Researcher: The target is a DUF6932 family protein from Halomonadaceae: MNISEFELTYVKNAHRLALFEAFLKFVEKADEYLHPYQLAVYGSFITNKPSPGDIDVILQGFVRKDKWDEYSPSILRLDGPIHVKPFITMSMDDVYHLKPIDNVIKNFSNTEENKLRYFDIASYVQITF

The starting nanobody, numbered sequentially along its chain, is: QVQLQESGGGTVQPGGSLKLSCSAAPELVRIIYAMGWFRQAPGQEREFVAGIDRASGKTYYADSVKGRFTISRDNAMNAVYLQMNSVKAEDTAVYYCAAQDSVRRPPYPEYYDYWGQGTQVTVSS

Modeller: All structures and outcomes here are computed predictions, with no measurements behind them.

Researcher: What does the swap R54L in the nanobody's CDR2 do?

Modeller: It is predicted to impair binding severely. R54 forms salt bridges with the target's E7 and E21 and rests against L24. With leucine, no reliable complex emerges, probably because a neutral side chain cannot pair with those glutamates.

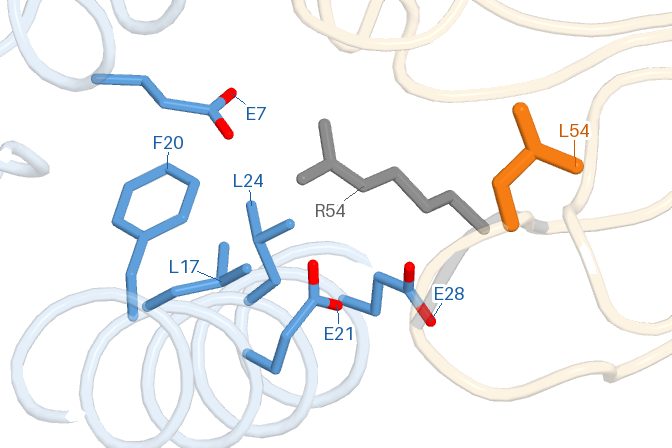
R54L laid onto the earlier pose near E7, E21 and L24, with the old side chain gray, the new one orange and target residues blue. Each close-up shows one of several predicted models, with close polar atoms joined by dashes; some don't hold up in repeat predictions, and the text doesn't count them.

Researcher: What about R30K, R54K and V103P together?

Modeller: That candidate scores far below the starting design and has no dependable pose. Originally, R30 in CDR1 engages the target's E7, L8 and V11, while V103 in CDR3 lies against its V27, E28 and D31. Both lysines preserve the charge, but the loss cannot be assigned to any one swap.

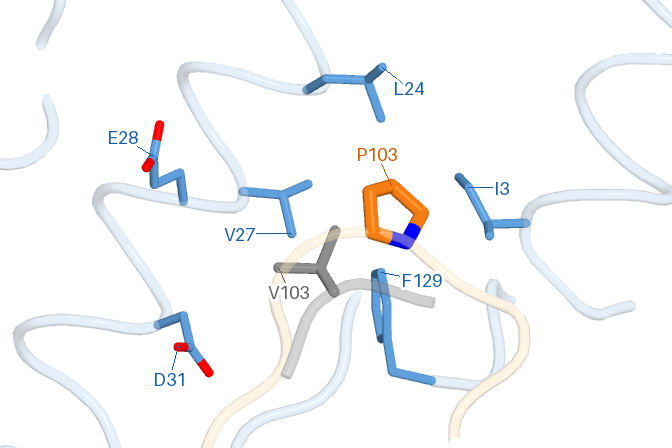
V103P beside target V27, E28 and D31.

Researcher: How does A55L in CDR2 fare?

Modeller: The modelled interaction gets much weaker. A55 nestles against the target's helical L24 and K25, and its backbone hydrogen-bonds to E28. The leucine version finds no convincing placement, suggesting there is little spare room.

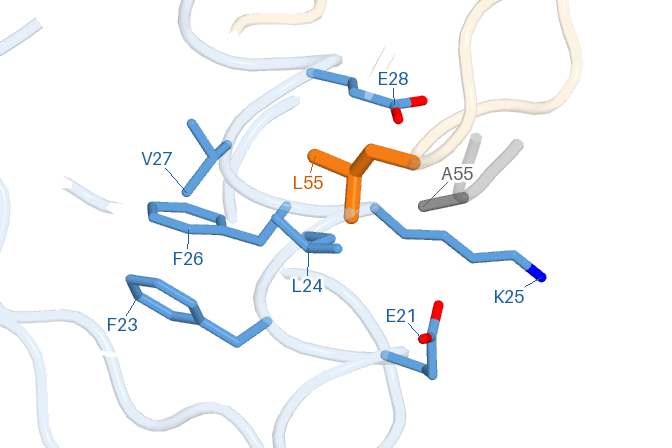
A55L laid onto the earlier pose near target L24, K25 and E28.

Researcher: And D53R, in the same loop?

Modeller: It is expected to enhance affinity greatly, and this becomes the working design. D53 puts a negative charge beside the target's E28. Arginine keeps touching E28 and adds salt bridges to D31 and E32, apparently turning repulsion into attraction. Elsewhere, the nanobody's Y60 gains a hydrogen bond to E32, while R30 loses its packing against E7.

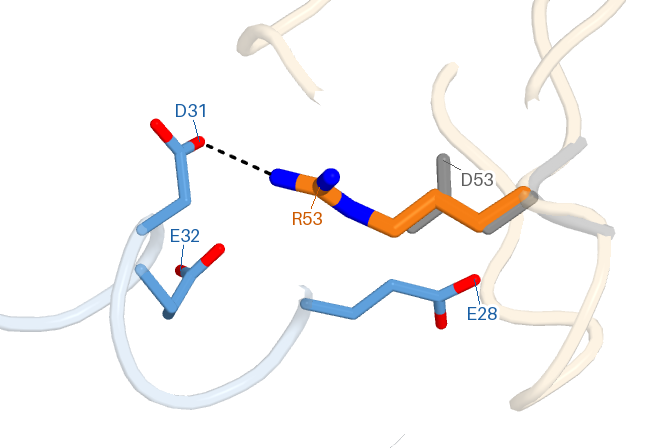
D53R with target E28, D31 and E32.

Researcher: What happens with R105T in CDR3?

Modeller: It is predicted to be harmless but no improvement, so R105 stays. The arginine has a backbone hydrogen bond to the target's D31 and a salt bridge to E32, but sits near the positive R64 and K67. Threonine only grazes D31 and R64, and the bonds from R53 and Y60 to E32 disappear too. Relief from repulsion may offset those losses.

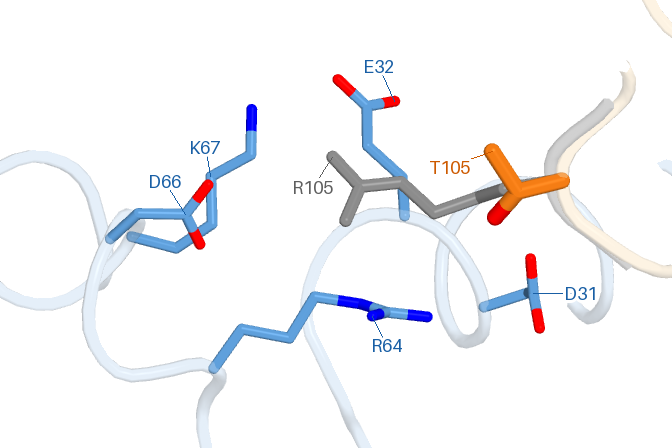
R105T near target D31, E32, R64 and K67.

Researcher: Suppose Y33L, K58Y and V103F come together?

Modeller: The combination is predicted to be very harmful. Y33 in CDR1 normally lies against the target's I3, S4, F20 and L24 and hydrogen-bonds to E7. K58 in CDR2 pairs with E32, and V103 touches V27 and E28. The candidate has no trustworthy pose, and the swaps' separate effects are unresolved.

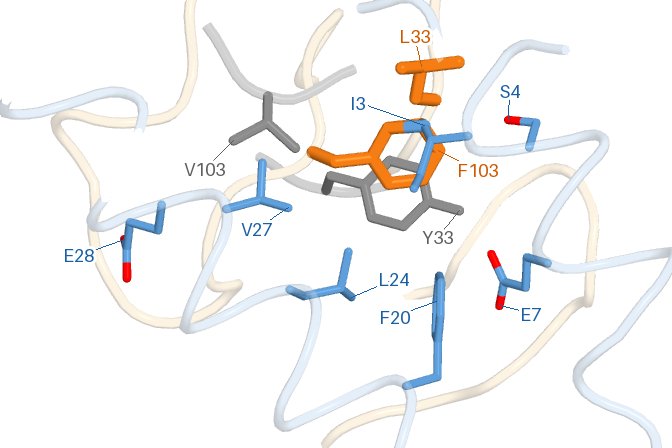
Y33L and V103F among target I3, E7, F20, L24 and V27.

Researcher: What about K58R alone?

Modeller: It scores below the working design. Arginine retains lysine's salt bridge to the target's E32 and packs against that residue, and R30 regains its packing with E7. However, the new side chain comes near the target's positive K67, which may explain the setback.

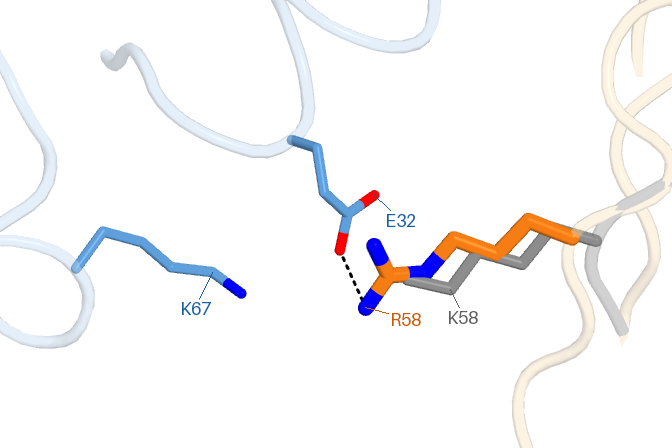
K58R with target E32 and K67.

Researcher: What does P109E in CDR3 do?

Modeller: The modelled interaction gets stronger, so E109 joins R53 in the working design. Neither proline nor glutamate touches the target consistently, so the contacts do not explain the gain.

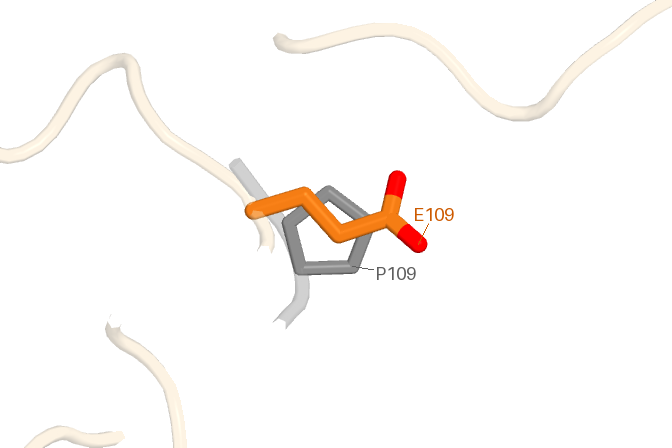
P109E, with no target residue close enough to be drawn.

Researcher: How does R54L fare in this background?

Modeller: It is again expected to reduce affinity sharply. Here R54 has a backbone hydrogen bond to the target's E28 as well as its contacts with E7, E21 and L24. Leucine yields no reliable complex, so the accumulated gains seem unable to replace those salt bridges.

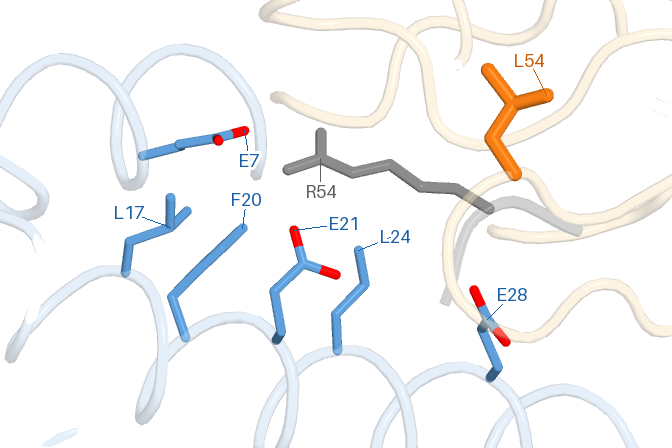
R54L laid onto the earlier pose near target E7, E21, L24 and E28.

Researcher: And Y33I in CDR1?

Modeller: That scores far below the working design. Isoleucine still touches the target's I3 and L24, but lacks tyrosine's packing with S4 and F20 and its hydrogen bonds to E7 and the I3 backbone. The nanobody's V103 also loses contact with I3 and E28. This site seems to need both the ring's reach and its hydroxyl.

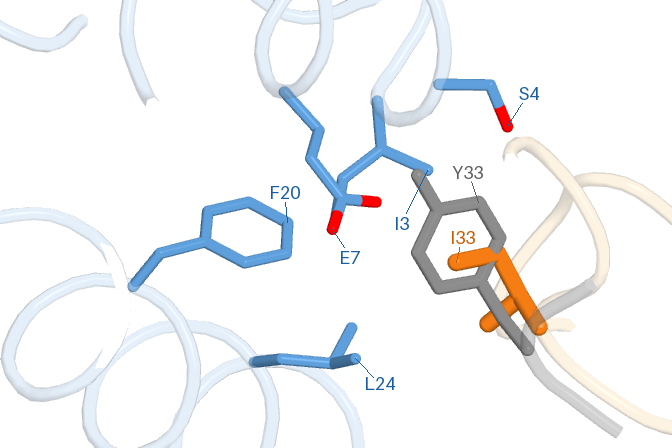
Y33I among target I3, S4, E7, F20 and L24.

Researcher: What comes of combining R30K, R54N and S56A?

Modeller: Predicted binding is badly impaired, with no credible pose. Asparagine removes the charge facing the target's E7 and E21, alanine removes the CDR2 hydroxyl that hydrogen-bonds to E28, and lysine alters the contact with E7 and V11. Any of these could contribute.

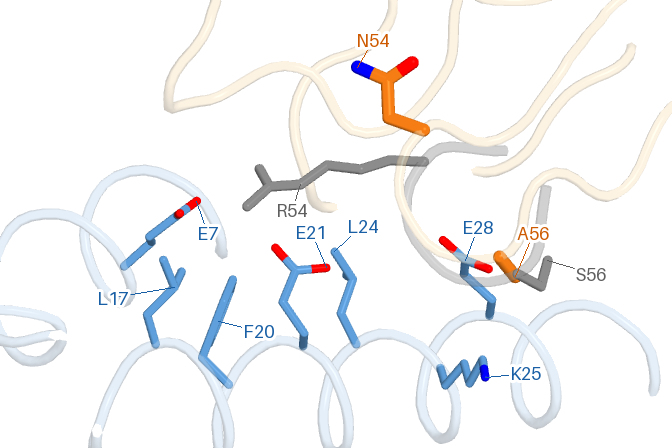
R54N and S56A laid onto the earlier pose near target E7, E21 and E28.

Researcher: And R30K by itself?

Modeller: It is predicted to be harmful. R30 forms a salt bridge with the target's E7 and a hydrogen bond to the backbone of V11, in a loop. Lysine merely brushes E7, so arginine's longer, forked side chain probably matters beyond its charge.

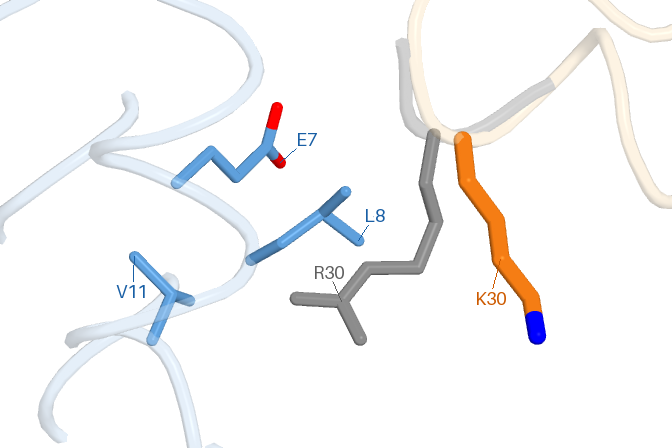
R30K near target E7, L8 and V11.

Researcher: What does A55N do?

Modeller: The modelled interaction weakens drastically. Alanine's close fit against the target's L24, K25 and E28 gives way to an uncertain pose. Polar asparagine and nonpolar leucine fare alike, which points to size as the problem.

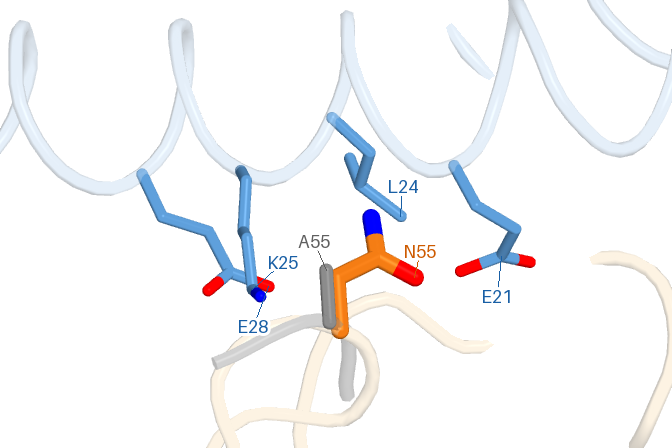
A55N laid onto the earlier pose near target L24, K25 and E28.

Researcher: How about Y33D, R53K and R105K?

Modeller: Together they score far below the working design, without a dependable complex. Aspartate replaces the ring with a negative charge near the target's E7, while the lysines replace arginines that contact E28, D31, E32 and R64. Y33D is a plausible culprit given Y33I, but it is not isolated here.

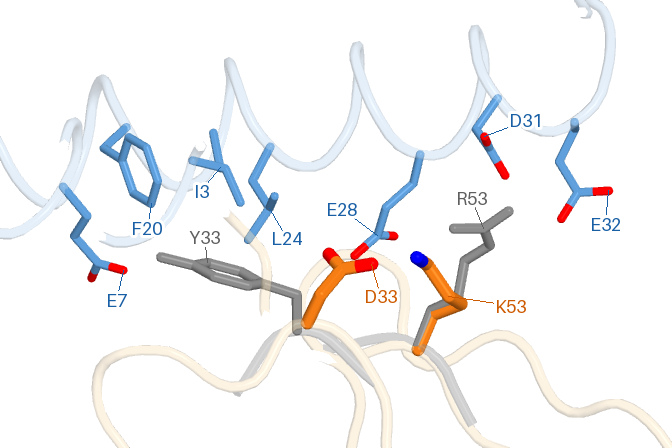
Y33D and R53K with target E7, F20, E28, D31 and E32.

Researcher: What about Y60R in CDR2?

Modeller: A large drop in affinity is expected. Y60 lies against the target's E32 and hydrogen-bonds to it, whereas arginine makes no lasting contact despite its complementary charge. The nanobody's Y33 and V103 also lose contacts with I3, and R54 loses its backbone bond to E28, suggesting a wider disturbance.

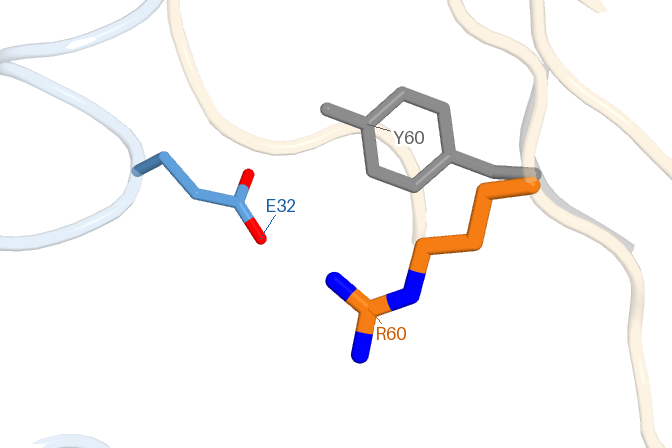
Y60R near target E32.

Researcher: And D101N, R105L and E110S, all in CDR3?

Modeller: This candidate is predicted to improve binding and becomes the working design. L105 keeps the backbone hydrogen bond to the target's D31 and packs against E32 and R64, without arginine's repulsion from R64. Position 101 only skims I3 and S4 either way, and 110 has no stable contact. Elsewhere, R30 gains a hydrogen bond to the E7 backbone, and V103 trades contact with I3 for D31. No single swap can take the credit.

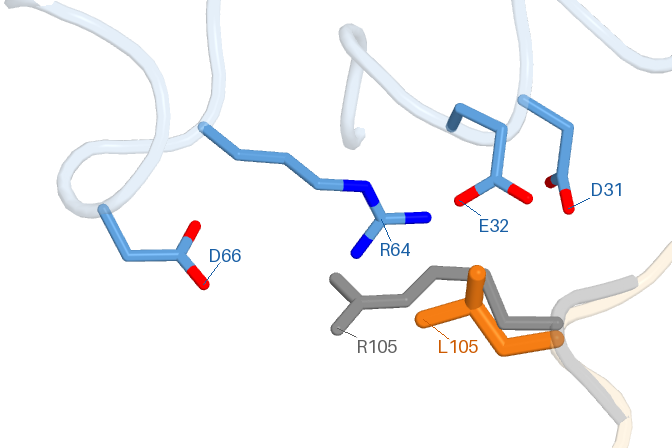
R105L with target D31, E32 and R64.

Researcher: Which design is best overall?

Modeller: The one carrying D53R, D101N, R105L, P109E and E110S, which scores far above the start and has a confidently predicted interface: QVQLQESGGGTVQPGGSLKLSCSAAPELVRIIYAMGWFRQAPGQEREFVAGIRRASGKTYYADSVKGRFTISRDNAMNAVYLQMNSVKAEDTAVYYCAAQNSVRLPPYESYYDYWGQGTQVTVSS

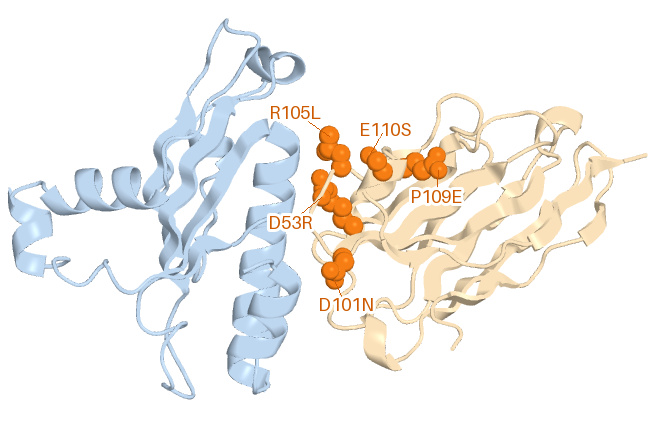
The final complex, with the target pale blue, the nanobody pale orange and side chains that differ from the start as orange spheres.

Researcher: What does this target want from a binder?

Modeller: The predictions favor well-placed positive charges against its acidic helices: the nanobody's R30 at E7, R54 between E7 and E21, R53 at D31 and E32, and K58 at E32. They favor tyrosine at 33, covering the target's I3, F20 and L24 while bonding to E7, and at 60, against E32. Position 55 appears to need a side chain as small as alanine. S56 and V103 also line the interface, though neither is changed alone. Position 105 tolerates a neutral side chain, and glutamate is favored over proline at 109 for reasons that remain unclear.

The predictions argue against an acidic residue at 53, losing arginine at 54, enlarging 55, or replacing either tyrosine. Even charge-preserving swaps need care, since lysine at 30 and arginine at 58 both weaken the modelled interaction.